# Side-chain replacements in a minibinder against a bacterial DUF4180 protein

The starting design was a 75-residue minibinder that lay with its first and third helices against a bacterial DUF4180 domain-containing protein. All structures and binding effects described here were computed, not measured, and may be mistaken.

Target sequence: MPIEELHGVRVDLLDVDGPTIATDDDTSDLIGGAWSSRAALIAIPVERLDERFFDLSSGFAGEVLGKLGKYRLRIAIIGDVSEHIAANDAFDAFVWETNRGDAAWFVPDAEALAAKLADRARR

Starting binder sequence: RSERRKAALRAVIALFRRYRARARRAGDRESLRRLFEEFRREAREIFRRRAGEPSPNDLAFVDFLWNTHVFAPRQ

Modelled complex:
Amino acid sequence: MPIEELHGVRVDLLDVDGPTIATDDDTSDLIGGAWSSRAALIAIPVERLDERFFDLSSGFAGEVLGKLGKYRLRIAIIGDVSEHIAANDAFDAFVWETNRGDAAWFVPDAEALAAKLADRARR
Amino acid sequence: RSERRKAALRAVIALFRRYRARARRAGDRESLRRLFEEFRREAREIFRRRAGEPSPNDLAFVDFLWNTHVFAPRQ
């Protein structure tokens, strides 16, 4: 259960080794874990996400991100999504717009997440 | 062809930002539903004018903008 505080934000940094997040129950489990540890942000390695997450027409990414957002949790997706961006202009546009906000971010690694949080703290 | 599609996606994002501002001021669930339906309708028209009939991924992108950003935590 690696809870870290990065620039004033309590982060639930999920382990790369764990079950695939694929169902609504899995999303509910993430919310419960974050609530128990008083995390404000959940960092999810790309390896933990079902492949449907990267197929926007599946609806899965919208369900996961929308549900976490309704519970006022910020989200970071950690890992390499460059192949998905190259393959799909709509996913590319989504990542671009989403990274400009504060609700969810796509970052390559935990160091990049920390840098992003540091940048937002200076605003 | 690819540039027209990218321009359509950018136009949909700009449209979304205007609807997000209105949605944040909406006082009830029915008003939010109507705004979402208006946003989706206008976004589809942008695709049709600029890039052609929207694909399933284009429609999913429109829904994702709303679902991810309308209810996101504010700082």

On binder helix 1, Leu9 and Ile13 rested on the target helix bearing Ala90, Ala93 and Trp96, while Arg5 and Arg17 formed salt bridges with target Asp89 and Glu97. On helix 3, Ala60, Phe61, Phe64 and Thr68 covered a hydrophobic surface around target Leu56 and Phe94, flanked by hydrogen bonds from binder Asn57 and His69.

## 1. A60Y

The first mutant put tyrosine in place of binder Ala60, which lay against target Leu56. It ranked lower than the starting design and was set aside. No reliable pose emerged, but a phenol ring may have needed more room than the methyl group had occupied.

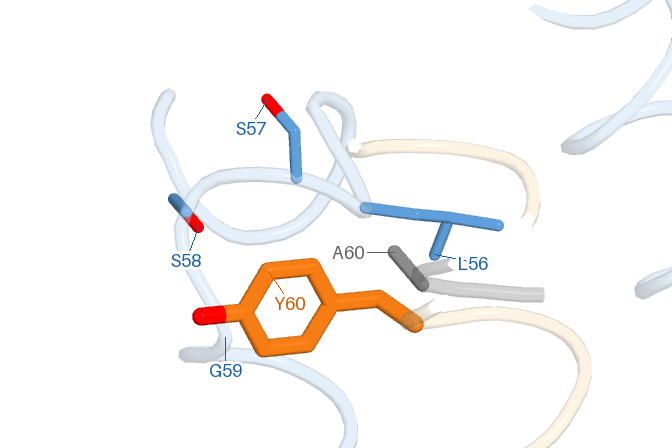
A60Y beside target Leu56, Ser57, Ser58 and Gly59, with the old side chain in gray, the new one in orange and target residues in blue. These views use one predicted model apiece and draw its polar contacts as dashes; a bond that most other predictions lack is treated as absent in the text.

## 2. F61Y

F61Y added a hydroxyl to the helix 3 ring that touched target Ala90, Ala93 and Phe94. Predicted binding was reduced, and phenylalanine stayed. The mutant's placement was uncertain; its hydroxyl would plausibly have had to shed water in a nonpolar site without gaining a partner.

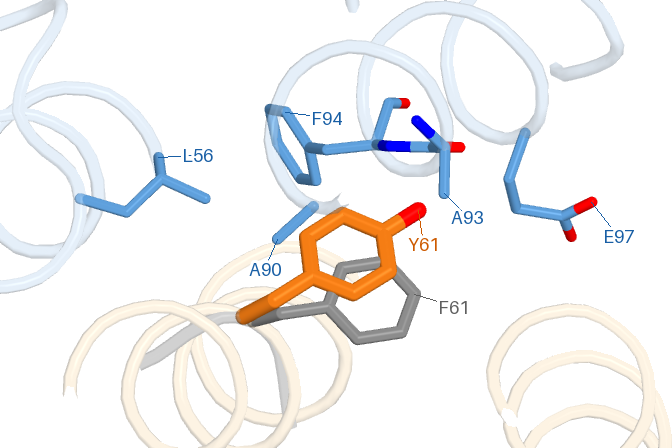
F61Y superimposed on the earlier design's pose, near target Ala90, Ala93 and Phe94.

## 3. F64W

Binder Phe64, which contacted target Leu56, Gly59, Ala61, Gly62 and Phe94 from helix 3, became tryptophan. A predicted gain made this the best design so far. The indole left Gly59, kept the other partners and reached target Phe91, suggesting that the larger ring covered this hydrophobic patch more fully. Binder Lys6 also met target Asp89, and binder Thr68 met target Leu65.

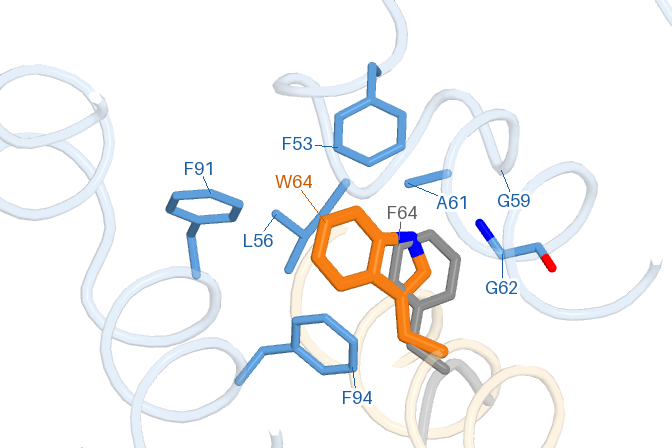
F64W among target Leu56, Ala61, Gly62, Phe91 and Phe94.

## 4. N57F and P73W

Aromatic residues replaced binder Asn57, which hydrogen-bonded to the backbone of target Ser57, and the loop residue Pro73, which leaned on target Arg72 and Leu73. Predicted affinity fell sharply, and both replacements were dropped. The complex could not be modelled with confidence. Either the missing hydrogen-bonding amide or a bulkier, less constrained loop could have been responsible.

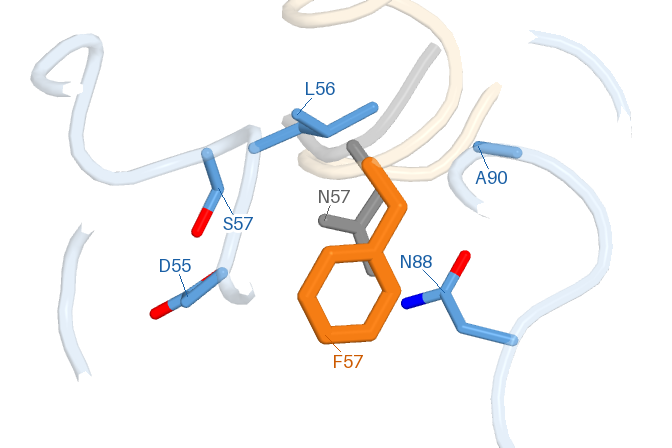
N57F near target Asp55, Leu56, Ser57 and Asn88.

## 5. L9V and T68F

This mutant shortened binder Leu9, which touched target Asp89, Ala90 and Ala93, and enlarged binder Thr68, which touched target Leu65 and Phe94. Predicted binding was essentially unchanged, so the F64W design was retained. In a shifted pose, Val9 reached only Ala93, while Phe68 met target Leu65, Gly66 and Ala103. Binder Asn57 gained hydrogen bonds to target Asp55 and the Leu56 backbone. The replacements might each have been neutral, or might have cancelled out.

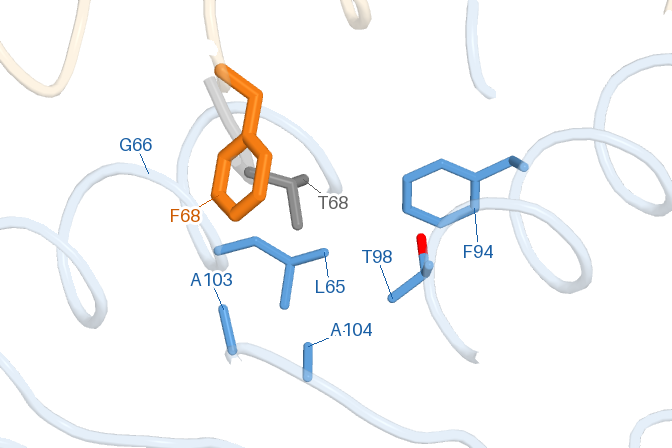
T68F with target Leu65, Gly66, Phe94 and Ala103.

## 6. R74H

Histidine replaced binder Arg74, a loop residue without a consistent partner on the target. The mutant ranked about level with the best design so far and was not adopted. His74 only grazed target Arg72, as might be expected of a position contributing little at the rim.

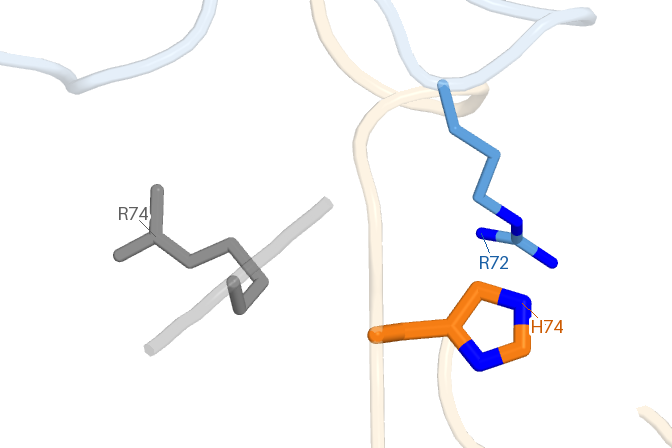
R74H near target Arg72, with the old binder superimposed on the new pose.

## 7. N57L

N57L exchanged the binder amide bonded to the backbone of target Ser57 for a hydrocarbon of similar size. The predicted loss was large, and asparagine remained. No dependable pose was found. Because leucine roughly preserves the shape but has no side-chain hydrogen-bonding group, polarity appeared to matter here.

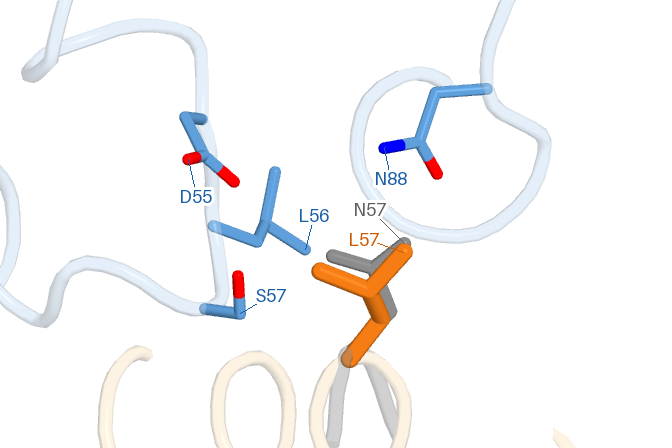
N57L overlaid on the earlier design's pose, beside target Asp55, Leu56, Ser57 and Asn88.

## 8. T68F

Binder Thr68, in contact with target Leu65 and Phe94, was again changed to phenylalanine, this time alone. The mutant ranked far higher and became the best design so far, carrying F64W and T68F.

The ring settled against target Leu65 and Ala103, probably burying more nonpolar surface than threonine could. The pose also shifted. Binder Trp64 left target Leu56 and Ala61 and met Glu97, binder Phe61 left target Ala90, and binder Asn57 gained contact with target Asn88 and a hydrogen bond to the Leu56 backbone. Comparison with mutant 5 implied that L9V had cancelled the benefit of Phe68.

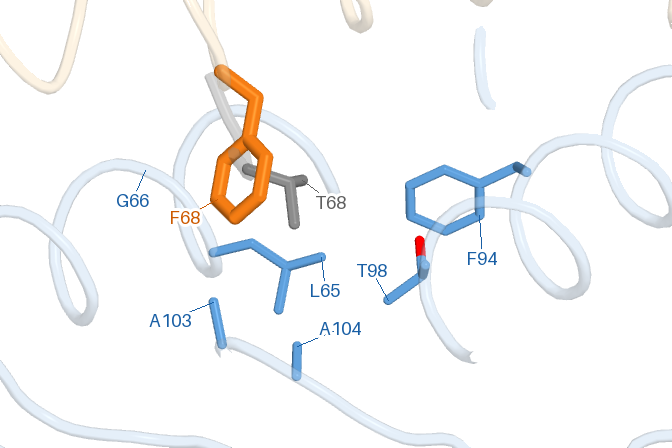
T68F among target Leu65, Phe94, Thr98 and Ala103.

## 9. L9A

Binder Leu9, spanning target Asp89, Ala90 and Ala93, was cut back to alanine. This was predicted to weaken binding greatly, so leucine was kept. Ala9 merely brushed Ala93, and a new contact between binder Phe61 and target Leu56 did not compensate. Like valine, alanine seemed too short to bridge the space between the helices.

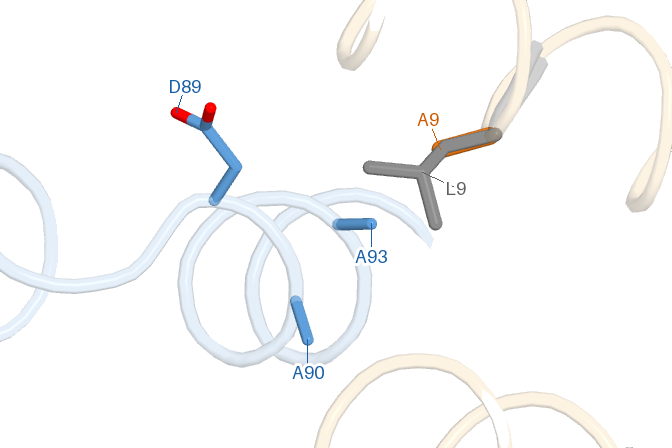
L9A opposite target Asp89, Ala90 and Ala93.

## 10. R20E and N57Q

R20E reversed a helix 1 charge that had no lasting target contact. N57Q lengthened the binder amide that touched target Asn88 and bonded to the backbone of Leu56 and Ser57. Predicted affinity rose, and both replacements joined F64W and T68F in the best design so far.

Gln57 gave up the Ser57 bond and kept the other interactions, while lying against target Asp55 and hydrogen-bonding to it. Binder Phe61 gained contact with target Leu56, and binder His69 bonded to target Glu97. Glu20 found no regular partner. Glutamine's longer reach offered one explanation, but an indirect effect of the charge reversal could not be excluded.

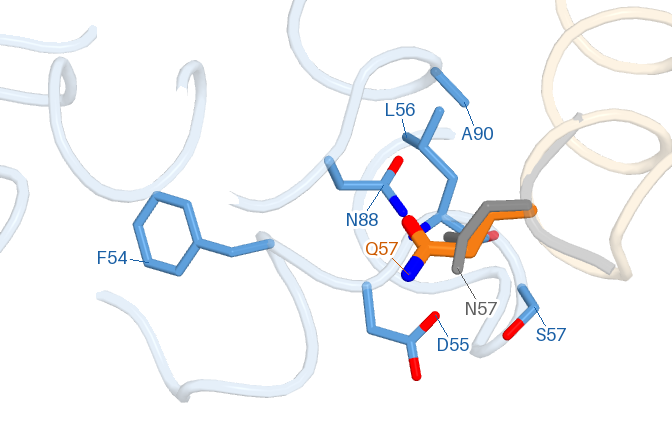
N57Q beside target Asp55, Leu56, Ser57 and Asn88.

## 11. A60V

Valine was introduced at binder Ala60, which now sat against target Leu56 and Ser57. The mutant ranked far lower and was discarded. Val60 touched the same residues, but binder Phe61 lost target Leu56, and a salt bridge between binder Lys6 and target Asp89 disappeared. A branched side chain may have crowded this close approach, and valine also suits helices less well than alanine.

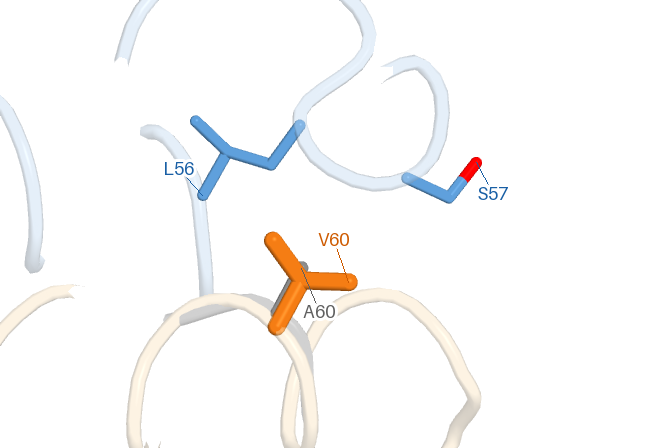
A60V next to target Leu56 and Ser57.

## 12. D58Y

Binder Asp58, on helix 3 and scarcely in contact with target Ala90, became tyrosine. Predicted binding was greatly reduced, and aspartate was retained. Tyr58 lay against Ala90, while binder Leu9 lost that contact and the Lys6 salt bridge broke. The ring may have gained its place by displacing more useful interactions of helix 1.

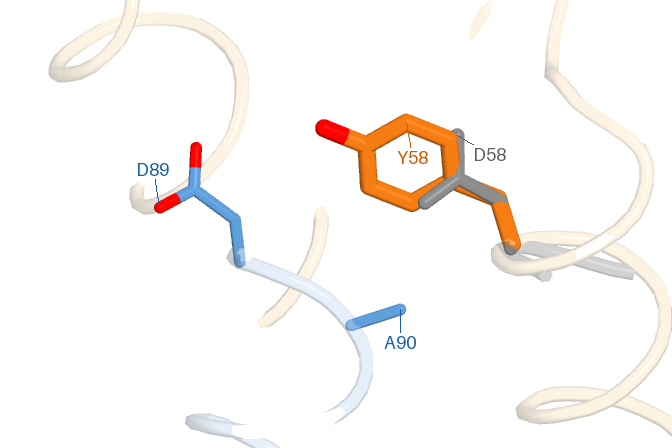
D58Y beside target Asp89 and Ala90.

## 13. L9K

Lysine took the place of binder Leu9 over target Asp89, Ala90 and Ala93. A large predicted loss ruled it out. Although Asp89 offered an opposite charge, no convincing pose was obtained. The likely cost was placing a charged group against two alanine methyl groups.

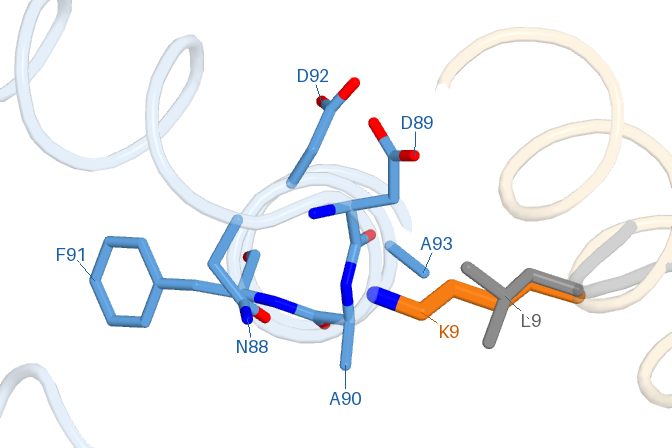
L9K laid onto the earlier design's pose, near target Asp89, Ala90, Asp92 and Ala93.

## 14. H69K

Binder His69, hydrogen-bonded from helix 3 to target Glu97, was changed to lysine. Predicted affinity fell steeply, so histidine stayed. Lys69 formed a salt bridge with Glu97, but binder Leu65 lost its contact with that residue and binder Lys6 lost its bridge to target Asp89. The new charge pair apparently did not repay these losses, perhaps because pairing charges also requires stripping away their water.

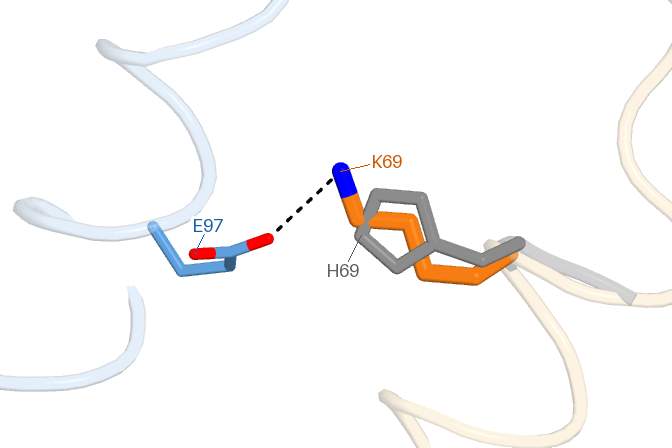
H69K with target Glu97.

## 15. A60R

A60R placed arginine where the binder's alanine met target Leu56 and Ser57. It ranked far below the best design so far and was not kept. Its binding geometry remained unresolved. Together with tyrosine and valine, it suggested that this position had little room for larger side chains of any chemistry.

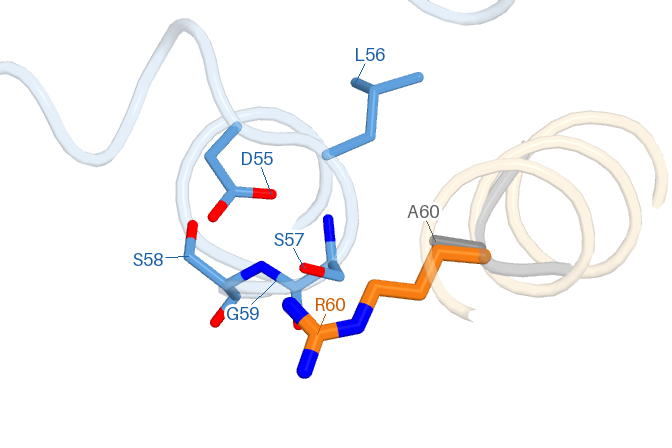
A60R superimposed on the earlier design's pose, along target Asp55 to Gly59.

## 16. L9W and L65K

Tryptophan replaced binder Leu9, the partner of target Asp89, Ala90 and Ala93, and lysine replaced binder Leu65, which rested on target Glu97. The pair was predicted to weaken binding severely, and neither was carried forward. There was no trustworthy pose to inspect. Crowding by the indole and loss of leucine packing at position 65 were both possible causes.

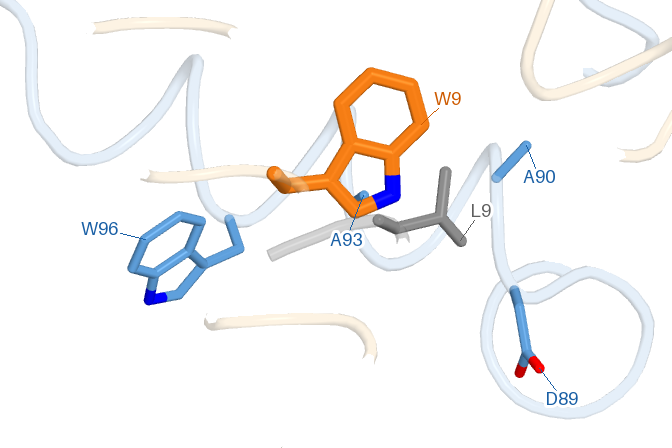
L9W near target Asp89, Ala90, Ala93 and Trp96.

## 17. L9G and R17G

Two helix 1 residues became glycine: Leu9, which covered target Asp89, Ala90 and Ala93, and Arg17, which paired with target Glu97 close to the like charge of Arg100. Predicted binding was much reduced, and the mutant was set aside. It could not be placed reliably. The replacements removed packing and a salt bridge and may have loosened the helix, though these effects could not be separated.

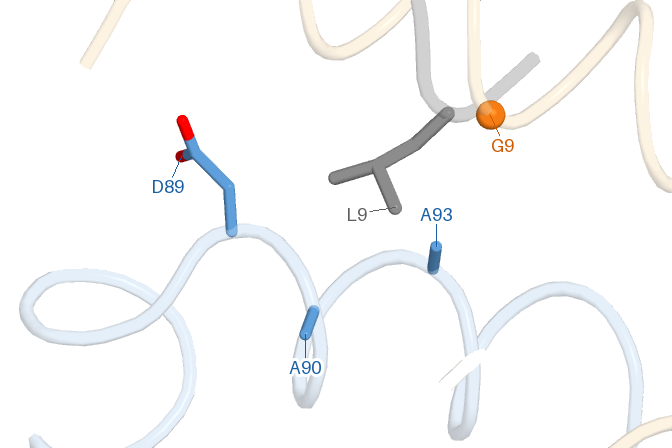
L9G facing target Asp89, Ala90 and Ala93.

## 18. I13E

Binder Ile13, lying against target Trp96 and Glu97, was replaced with glutamate. The result was a large predicted loss, and isoleucine remained. Glu13 kept both neighbours but brought its negative charge close to Glu97, making repulsion and poorer hydrophobic packing likely causes. The binder's Lys6 salt bridge and its Phe61 contact with target Leu56 were also lost.

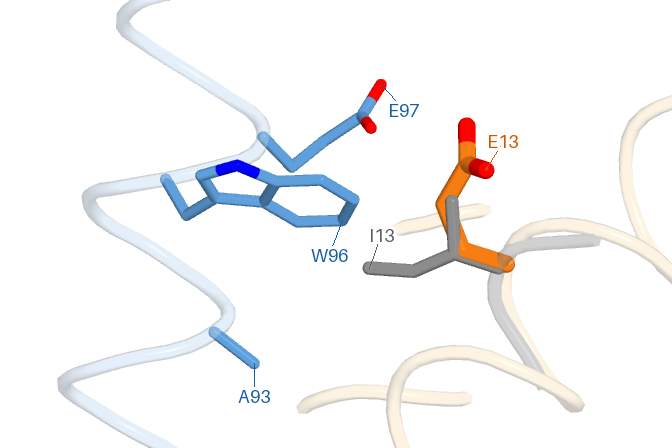
I13E beside target Ala93, Trp96 and Glu97.

## 19. Q57M

Methionine replaced binder Gln57, which touched target Asn88 and hydrogen-bonded to Asp55 and the Leu56 backbone. The mutant ranked lower and was not adopted. Met57 lay against all three residues but made neither hydrogen bond. As with leucine at this position, nonpolar contact seemed an inadequate substitute for an amide.

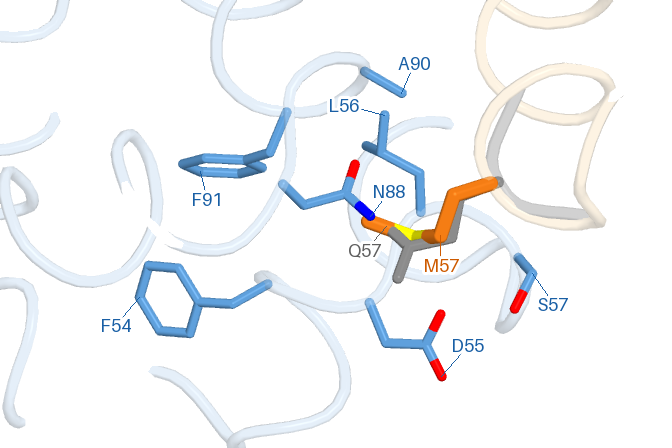
Q57M among target Asp55, Leu56, Ser57 and Asn88.

## The final design and the target's preferences

The best design overall was mutant 10, carrying R20E, N57Q, F64W and T68F. It ranked far higher than the starting design, and its interface was predicted with confidence.

Final binder sequence: RSERRKAALRAVIALFRRYEARARRAGDRESLRRLFEEFRREAREIFRRRAGEPSPQDLAFVDWLWNFHVFAPRQ

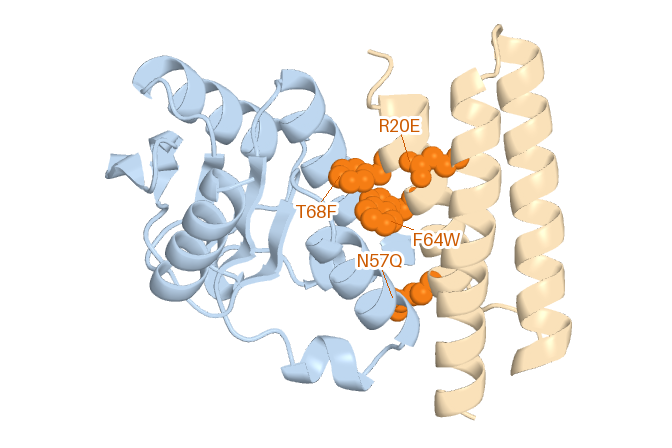
The whole final complex, with the target in pale blue, the binder in pale orange and the side chains that differ from the start as orange spheres.

On binder helix 3, the predictions favored an aromatic core: Phe61 against target Leu56, Ala93 and Phe94, Trp64 against target Phe94 and Glu97, and Phe68 against target Leu65 and Ala103. On helix 1, they favored medium-sized aliphatic residues, with Leu9 over target Ala90 and Ala93 and Ile13 against target Trp96. Beside the core they preferred an amide at binder position 57, near target Asp55 and the Leu56 backbone, and histidine over lysine at position 69. Salt bridges from binder Lys6 to target Asp89 and from binder Arg17 to target Glu97 bordered the interface, although neither was tested alone.

Added bulk improved predicted binding at positions 64 and 68, but binder position 60 was best left as alanine. The predictions also argued against tyrosine at 58 or 61, a shorter or charged side chain at 9, an acid at 13 and a nonpolar residue at 57.